# Substitutions in a minibinder against glutathione-dependent formaldehyde-activating enzyme

Our target is the glutathione-dependent formaldehyde-activating enzyme from Pseudovibrio.

Target sequence: MHEISHGECSCGGTHVKLKLHKPLSEYTPRRCSCDYCTQHDGIYLSHPKGELLIEASQPLTEEKQGSQQATILFCPACNDLIAVTCQINNQLKGAVRAPLLQDYPVLPPAQTVSPASLSPEERLNRWDQVWLSVDLKVAQ

Starting binder: LTEEEEMQAFDNFARNIRMAIFRRLNAEMDRLGVSRARQRRIKRMVKRFLRRIFRRLRRRFLRFLNRIFGHHHHQ

Every structure and outcome we discuss is a computational prediction, with no experimental measurement behind it.

## A14L

We begin in the binder's first helix with A14L, which is predicted to be advantageous. Neither alanine nor leucine keeps a steady contact with the target, so the contacts don't explain the gain. This variant becomes the incumbent, the design we build on and compare against.

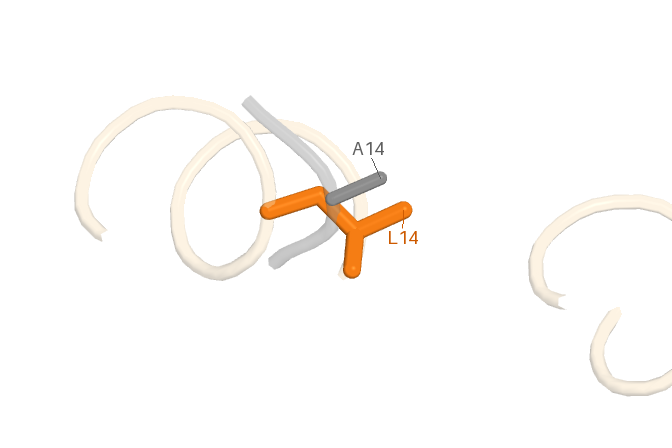
A14L, with the old side chain gray and the new one orange; target residues, blue in these close-ups, are too distant to appear here. These views use one predicted model apiece and draw its polar contacts as dashes; some don't hold up in repeat predictions, and the text doesn't count them.

## R15N

Next door, R15N is predicted to be severely damaging. The arginine forms a salt bridge with target E8 and rests against target G12 and H15. With asparagine, the binder cannot be placed reliably. Perhaps a short, polar amide is a poor cover for the backbone exposed at that glycine.

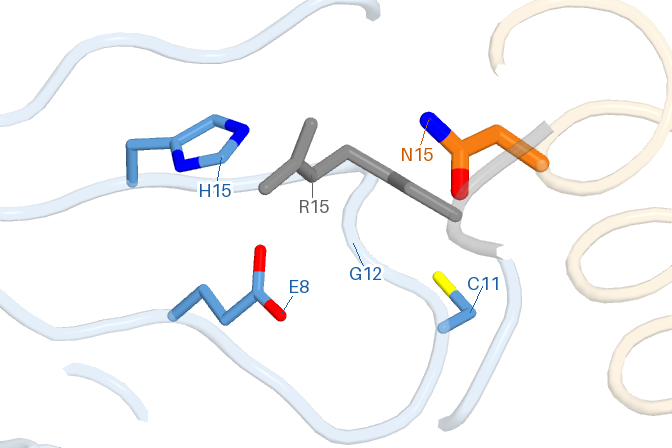
R15N beside target E8, C11, G12 and H15.

## F22L

Two turns along the helix we try F22L, and the prediction is that it is highly damaging. Phenylalanine lies against target loop residues C11, A77 and C78, whereas the leucine variant has no dependable binding geometry. Leucine is hydrophobic too, which suggests that the ring's size and flat shape matter.

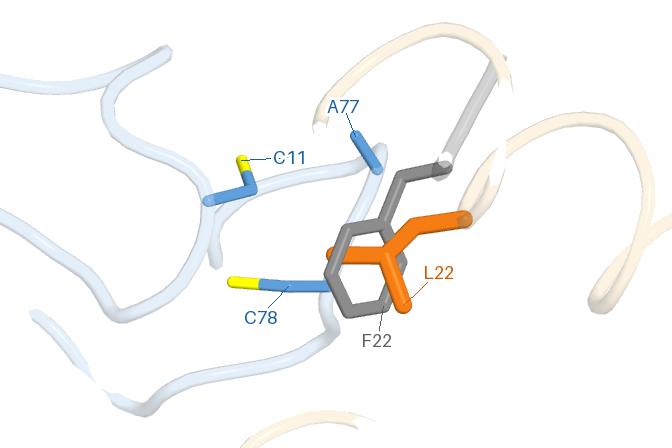
F22L with target C11, A77 and C78.

## R15K

Back at binder position 15, R15K is predicted to be damaging, though less so than asparagine. Lysine keeps the charge that arginine offers target E8, yet no convincing complex emerges. Positive charge alone is apparently not enough here.

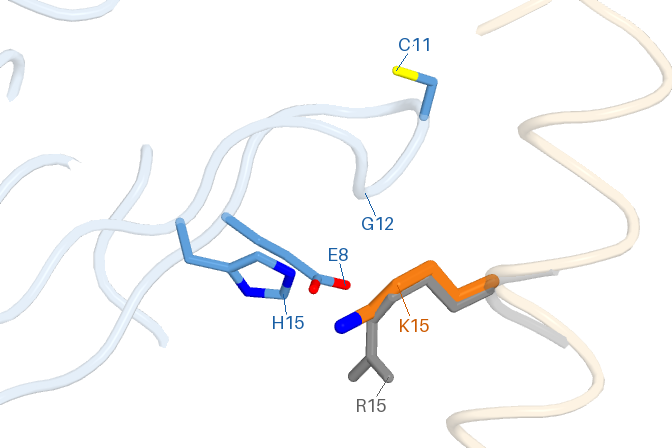
R15K laid onto the incumbent's pose, near target E8, C11, G12 and H15.

## R18E

What about reversing a charge on the first helix? R18E is predicted to be very damaging. Arginine pairs with target E8, hydrogen-bonds to the backbone of target S10 and touches target C11. The variant's placement is uncertain, but glutamate cannot donate that hydrogen bond and would plausibly repel E8.

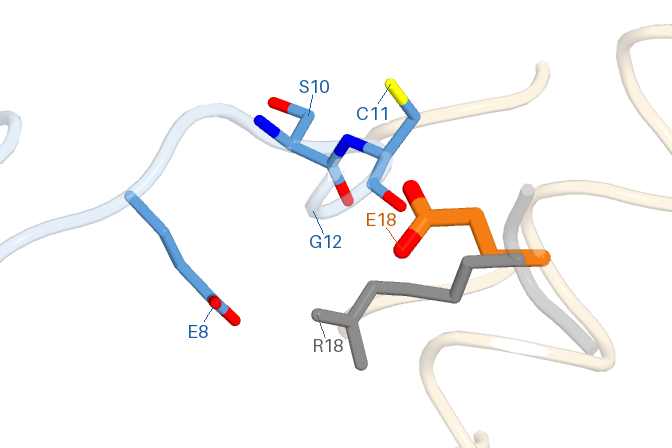
R18E overlaid on the incumbent's pose, with target E8, S10, C11 and G12.

## F22R

We return to the binder's phenylalanine with F22R, a substitution predicted to be severely damaging. We give up the ring that covers target C11, A77 and C78, and get no trustworthy arrangement in return. A flexible, charged side chain probably suits this largely nonpolar patch poorly.

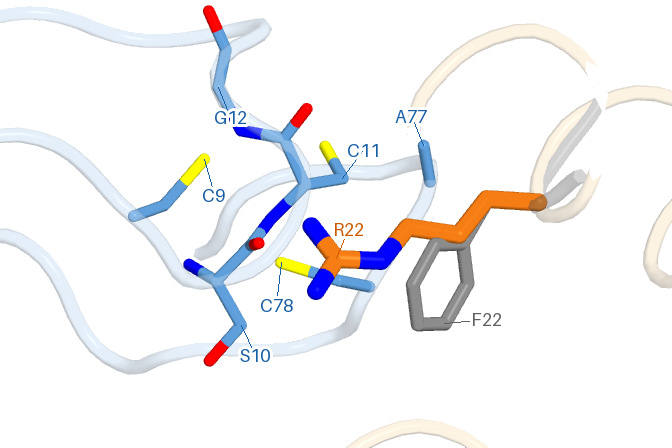
F22R placed on the incumbent's pose, among target C9, S10, C11, G12, A77 and C78.

## R40H

Over on the second helix, R40H is predicted to be damaging. The arginine only grazes target N79, yet with the shorter, mostly neutral histidine, the binder has no well-defined position. So light a contact does not explain the result.

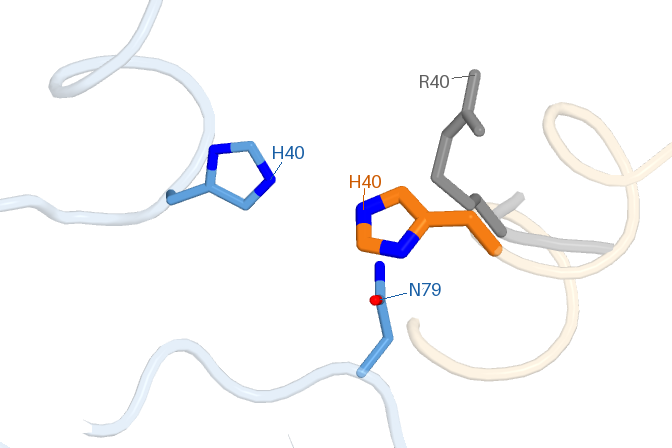
R40H superimposed on the incumbent's pose, near target H40 and N79.

## R15L

Now we put a hydrophobic residue at binder position 15, and R15L is predicted to be strongly advantageous. Leucine stays against target G12, giving up arginine's contacts with target E8 and H15, and the binder shifts. Binder M19 gains packing against target C11 and A77. Binder R18 trades its E8 salt bridge, S10 hydrogen bond and C11 packing for a hydrogen bond to the target's C11 backbone.

My reading is that a snug nonpolar fit on this loop outweighs the lost salt bridges. The new incumbent carries A14L and R15L.

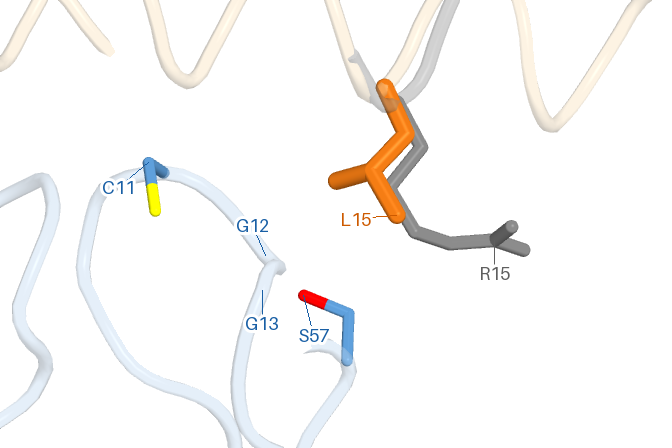
R15L with the old binder laid onto the new pose, beside target C11, G12, G13 and S57.

## D30N

Farther along the first helix, D30N is predicted to be tolerated, with essentially no change. Neither residue holds a steady target contact. A salt bridge appears elsewhere, between binder R51 and target E8, but brings no evident benefit, so we keep the aspartate.

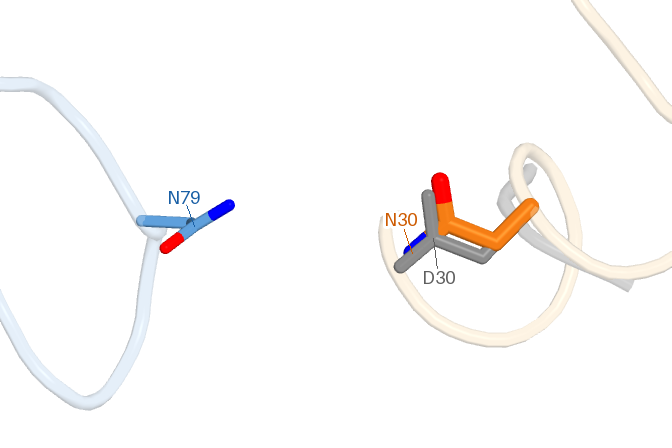
D30N with target N79.

## F22T

For F22T, on the same helix, the predicted effect is heavily damaging. Threonine touches the same target residues as phenylalanine now does: S10, C11 and C78. However, binder R23 loses hydrogen bonds to target Q58 and A77, and binder N26 stops packing against target C78, while binder R18 recovers its earlier contacts. A small polar residue may reach the patch without filling it as the ring does.

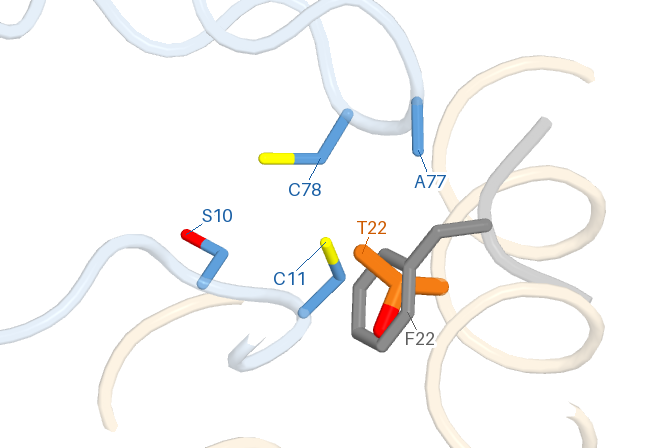
F22T against target S10, C11, A77 and C78.

## L15M

Suppose we exchange one hydrophobic side chain for another. L15M is predicted to be very damaging. Methionine keeps leucine's contact with target G12 and adds G13, while binder R18 and M19 gain packing too. These extra contacts don't account for the loss. Possibly leucine's branched shape fits better than a longer, more flexible chain.

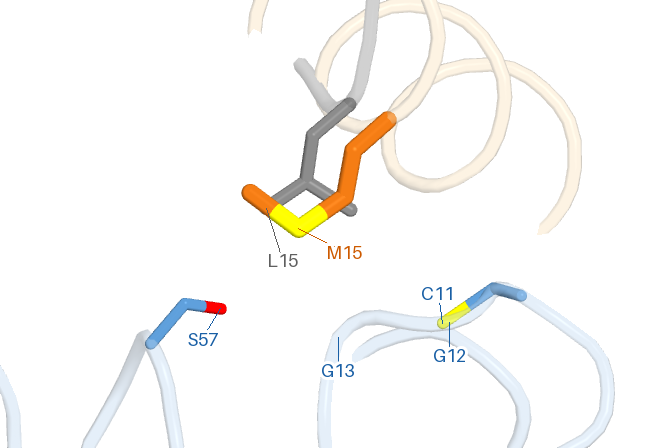
L15M near target C11, G12, G13 and S57.

## K43E

A charge reversal on the second helix, K43E, is predicted to be severely damaging. Lysine does three jobs on the target: it leans on S10, hydrogen-bonds to the C78 backbone and forms a salt bridge with D80. The glutamate variant yields no reliable complex, likely because it can make neither polar interaction and brings negative charge toward D80.

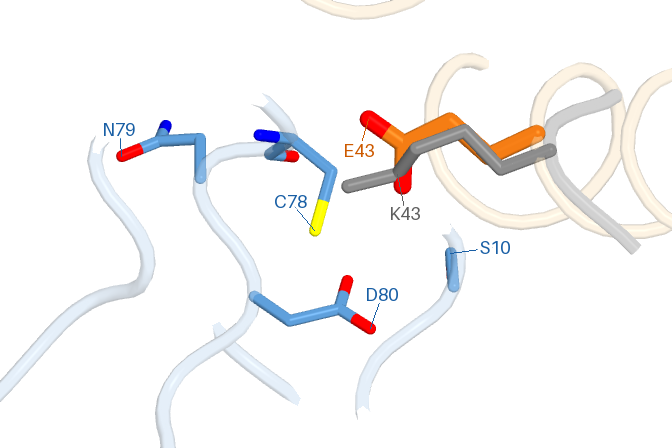
K43E with target S10, C78, N79 and D80.

## N26Q

N26Q lengthens a side chain on the first helix by one carbon and is predicted to be advantageous. Asparagine hydrogen-bonds to the backbone of target A77 and C78 and sits against C78. Glutamine instead rests on target N79, and binder M19 picks up target G13. The longer reach may let the helix settle more comfortably, even without those hydrogen bonds. N26Q joins A14L and R15L in the incumbent.

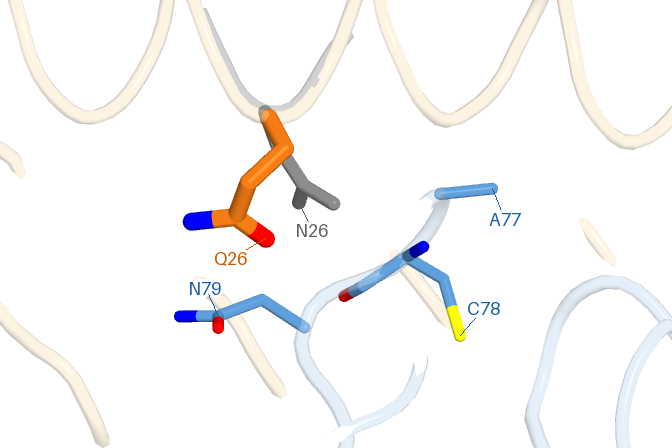
N26Q alongside target A77, C78 and N79.

## R36K

On the second helix, R36K is predicted to be tolerated, leaving us about level. Arginine contacts target Q39 and H40, both in a helix, and lysine keeps only Q39. Meanwhile, binder R23 gains a hydrogen bond to the target's P76 backbone, and binder R40 no longer sits near the like charge of target R97. These changes may offset one another, and the incumbent keeps R36.

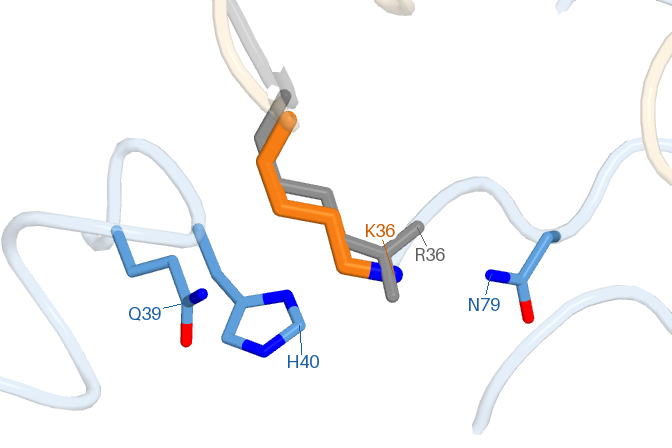
R36K with target Q39, H40 and N79.

## L15R

What if we restore the binder's original arginine? L15R is predicted to be highly damaging. Where leucine sits against target G12, arginine merely brushes C11, G12 and H15. Binder R18 regains its old contacts, including the salt bridge to target E8, but binder M19 loses its packing with target A77, and binder R23 its backbone hydrogen bond there. This supports the idea that leucine helps seat the helix on the target's loops.

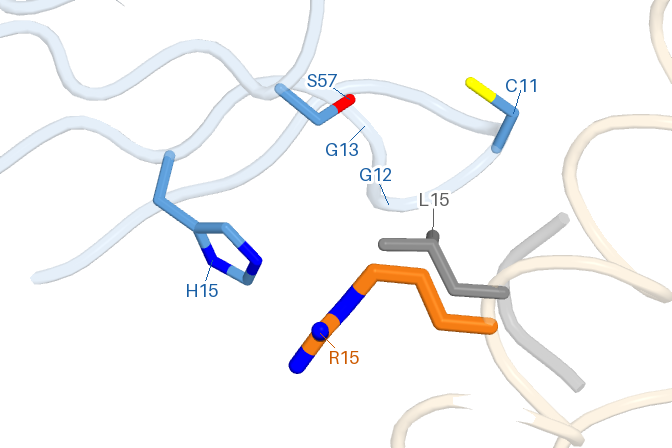
L15R among target C11, G12, G13, H15 and S57.

## M19R

One turn along, the prediction for M19R is that it is severely damaging. Methionine nestles against target C11, G13 and A77, while arginine only skims C11, G13 and S57. Binder R18 gains polar contacts, but binder R23 loses its backbone bond to target A77, and binder K47 leaves target S10. The space between these loops seems to need a nonpolar side chain.

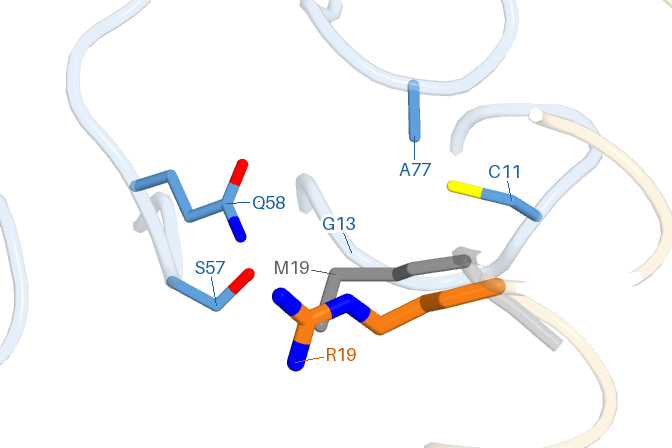
M19R with target C11, G13, S57, Q58 and A77.

## A14L, R15L and N26Q together

Our best design overall carries these three substitutions. Together they are predicted to be strongly advantageous relative to the start, and the interface is modelled with confidence.

Final binder: LTEEEEMQAFDNFLLNIRMAIFRRLQAEMDRLGVSRARQRRIKRMVKRFLRRIFRRLRRRFLRFLNRIFGHHHHQ

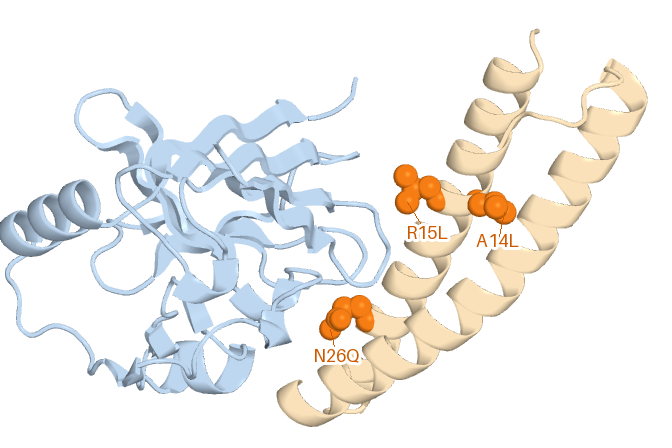
The whole final complex, with the target pale blue, the binder pale orange, and the side chains from A14L, R15L and N26Q as orange spheres.

So what does this target want? The predictions favor a nonpolar face, made of binder L15, M19 and F22, against the target loops around C11 and C78. That means leucine at 15, methionine over arginine at 19, and the aromatic ring at 22. Beside that face, binder R18 and R23 supply hydrogen bonds. Glutamine is preferred to asparagine at 26, and leucine to alanine at 14, despite having no steady contact there.

On the second helix, the predictions favor lysine at 43, facing target D80, and arginine over histidine at 40. Binder K47 and R51 pair with target E8 in the model, though neither is varied here. Position 36 accepts arginine or lysine, and position 30, back on the first helix, accepts aspartate or asparagine.

The predictions argue against glutamate at binder positions 18 and 43, charged or small polar residues in the nonpolar face, and treating hydrophobic side chains as interchangeable. On these loops, they appear to favor a close fit over an extra salt bridge.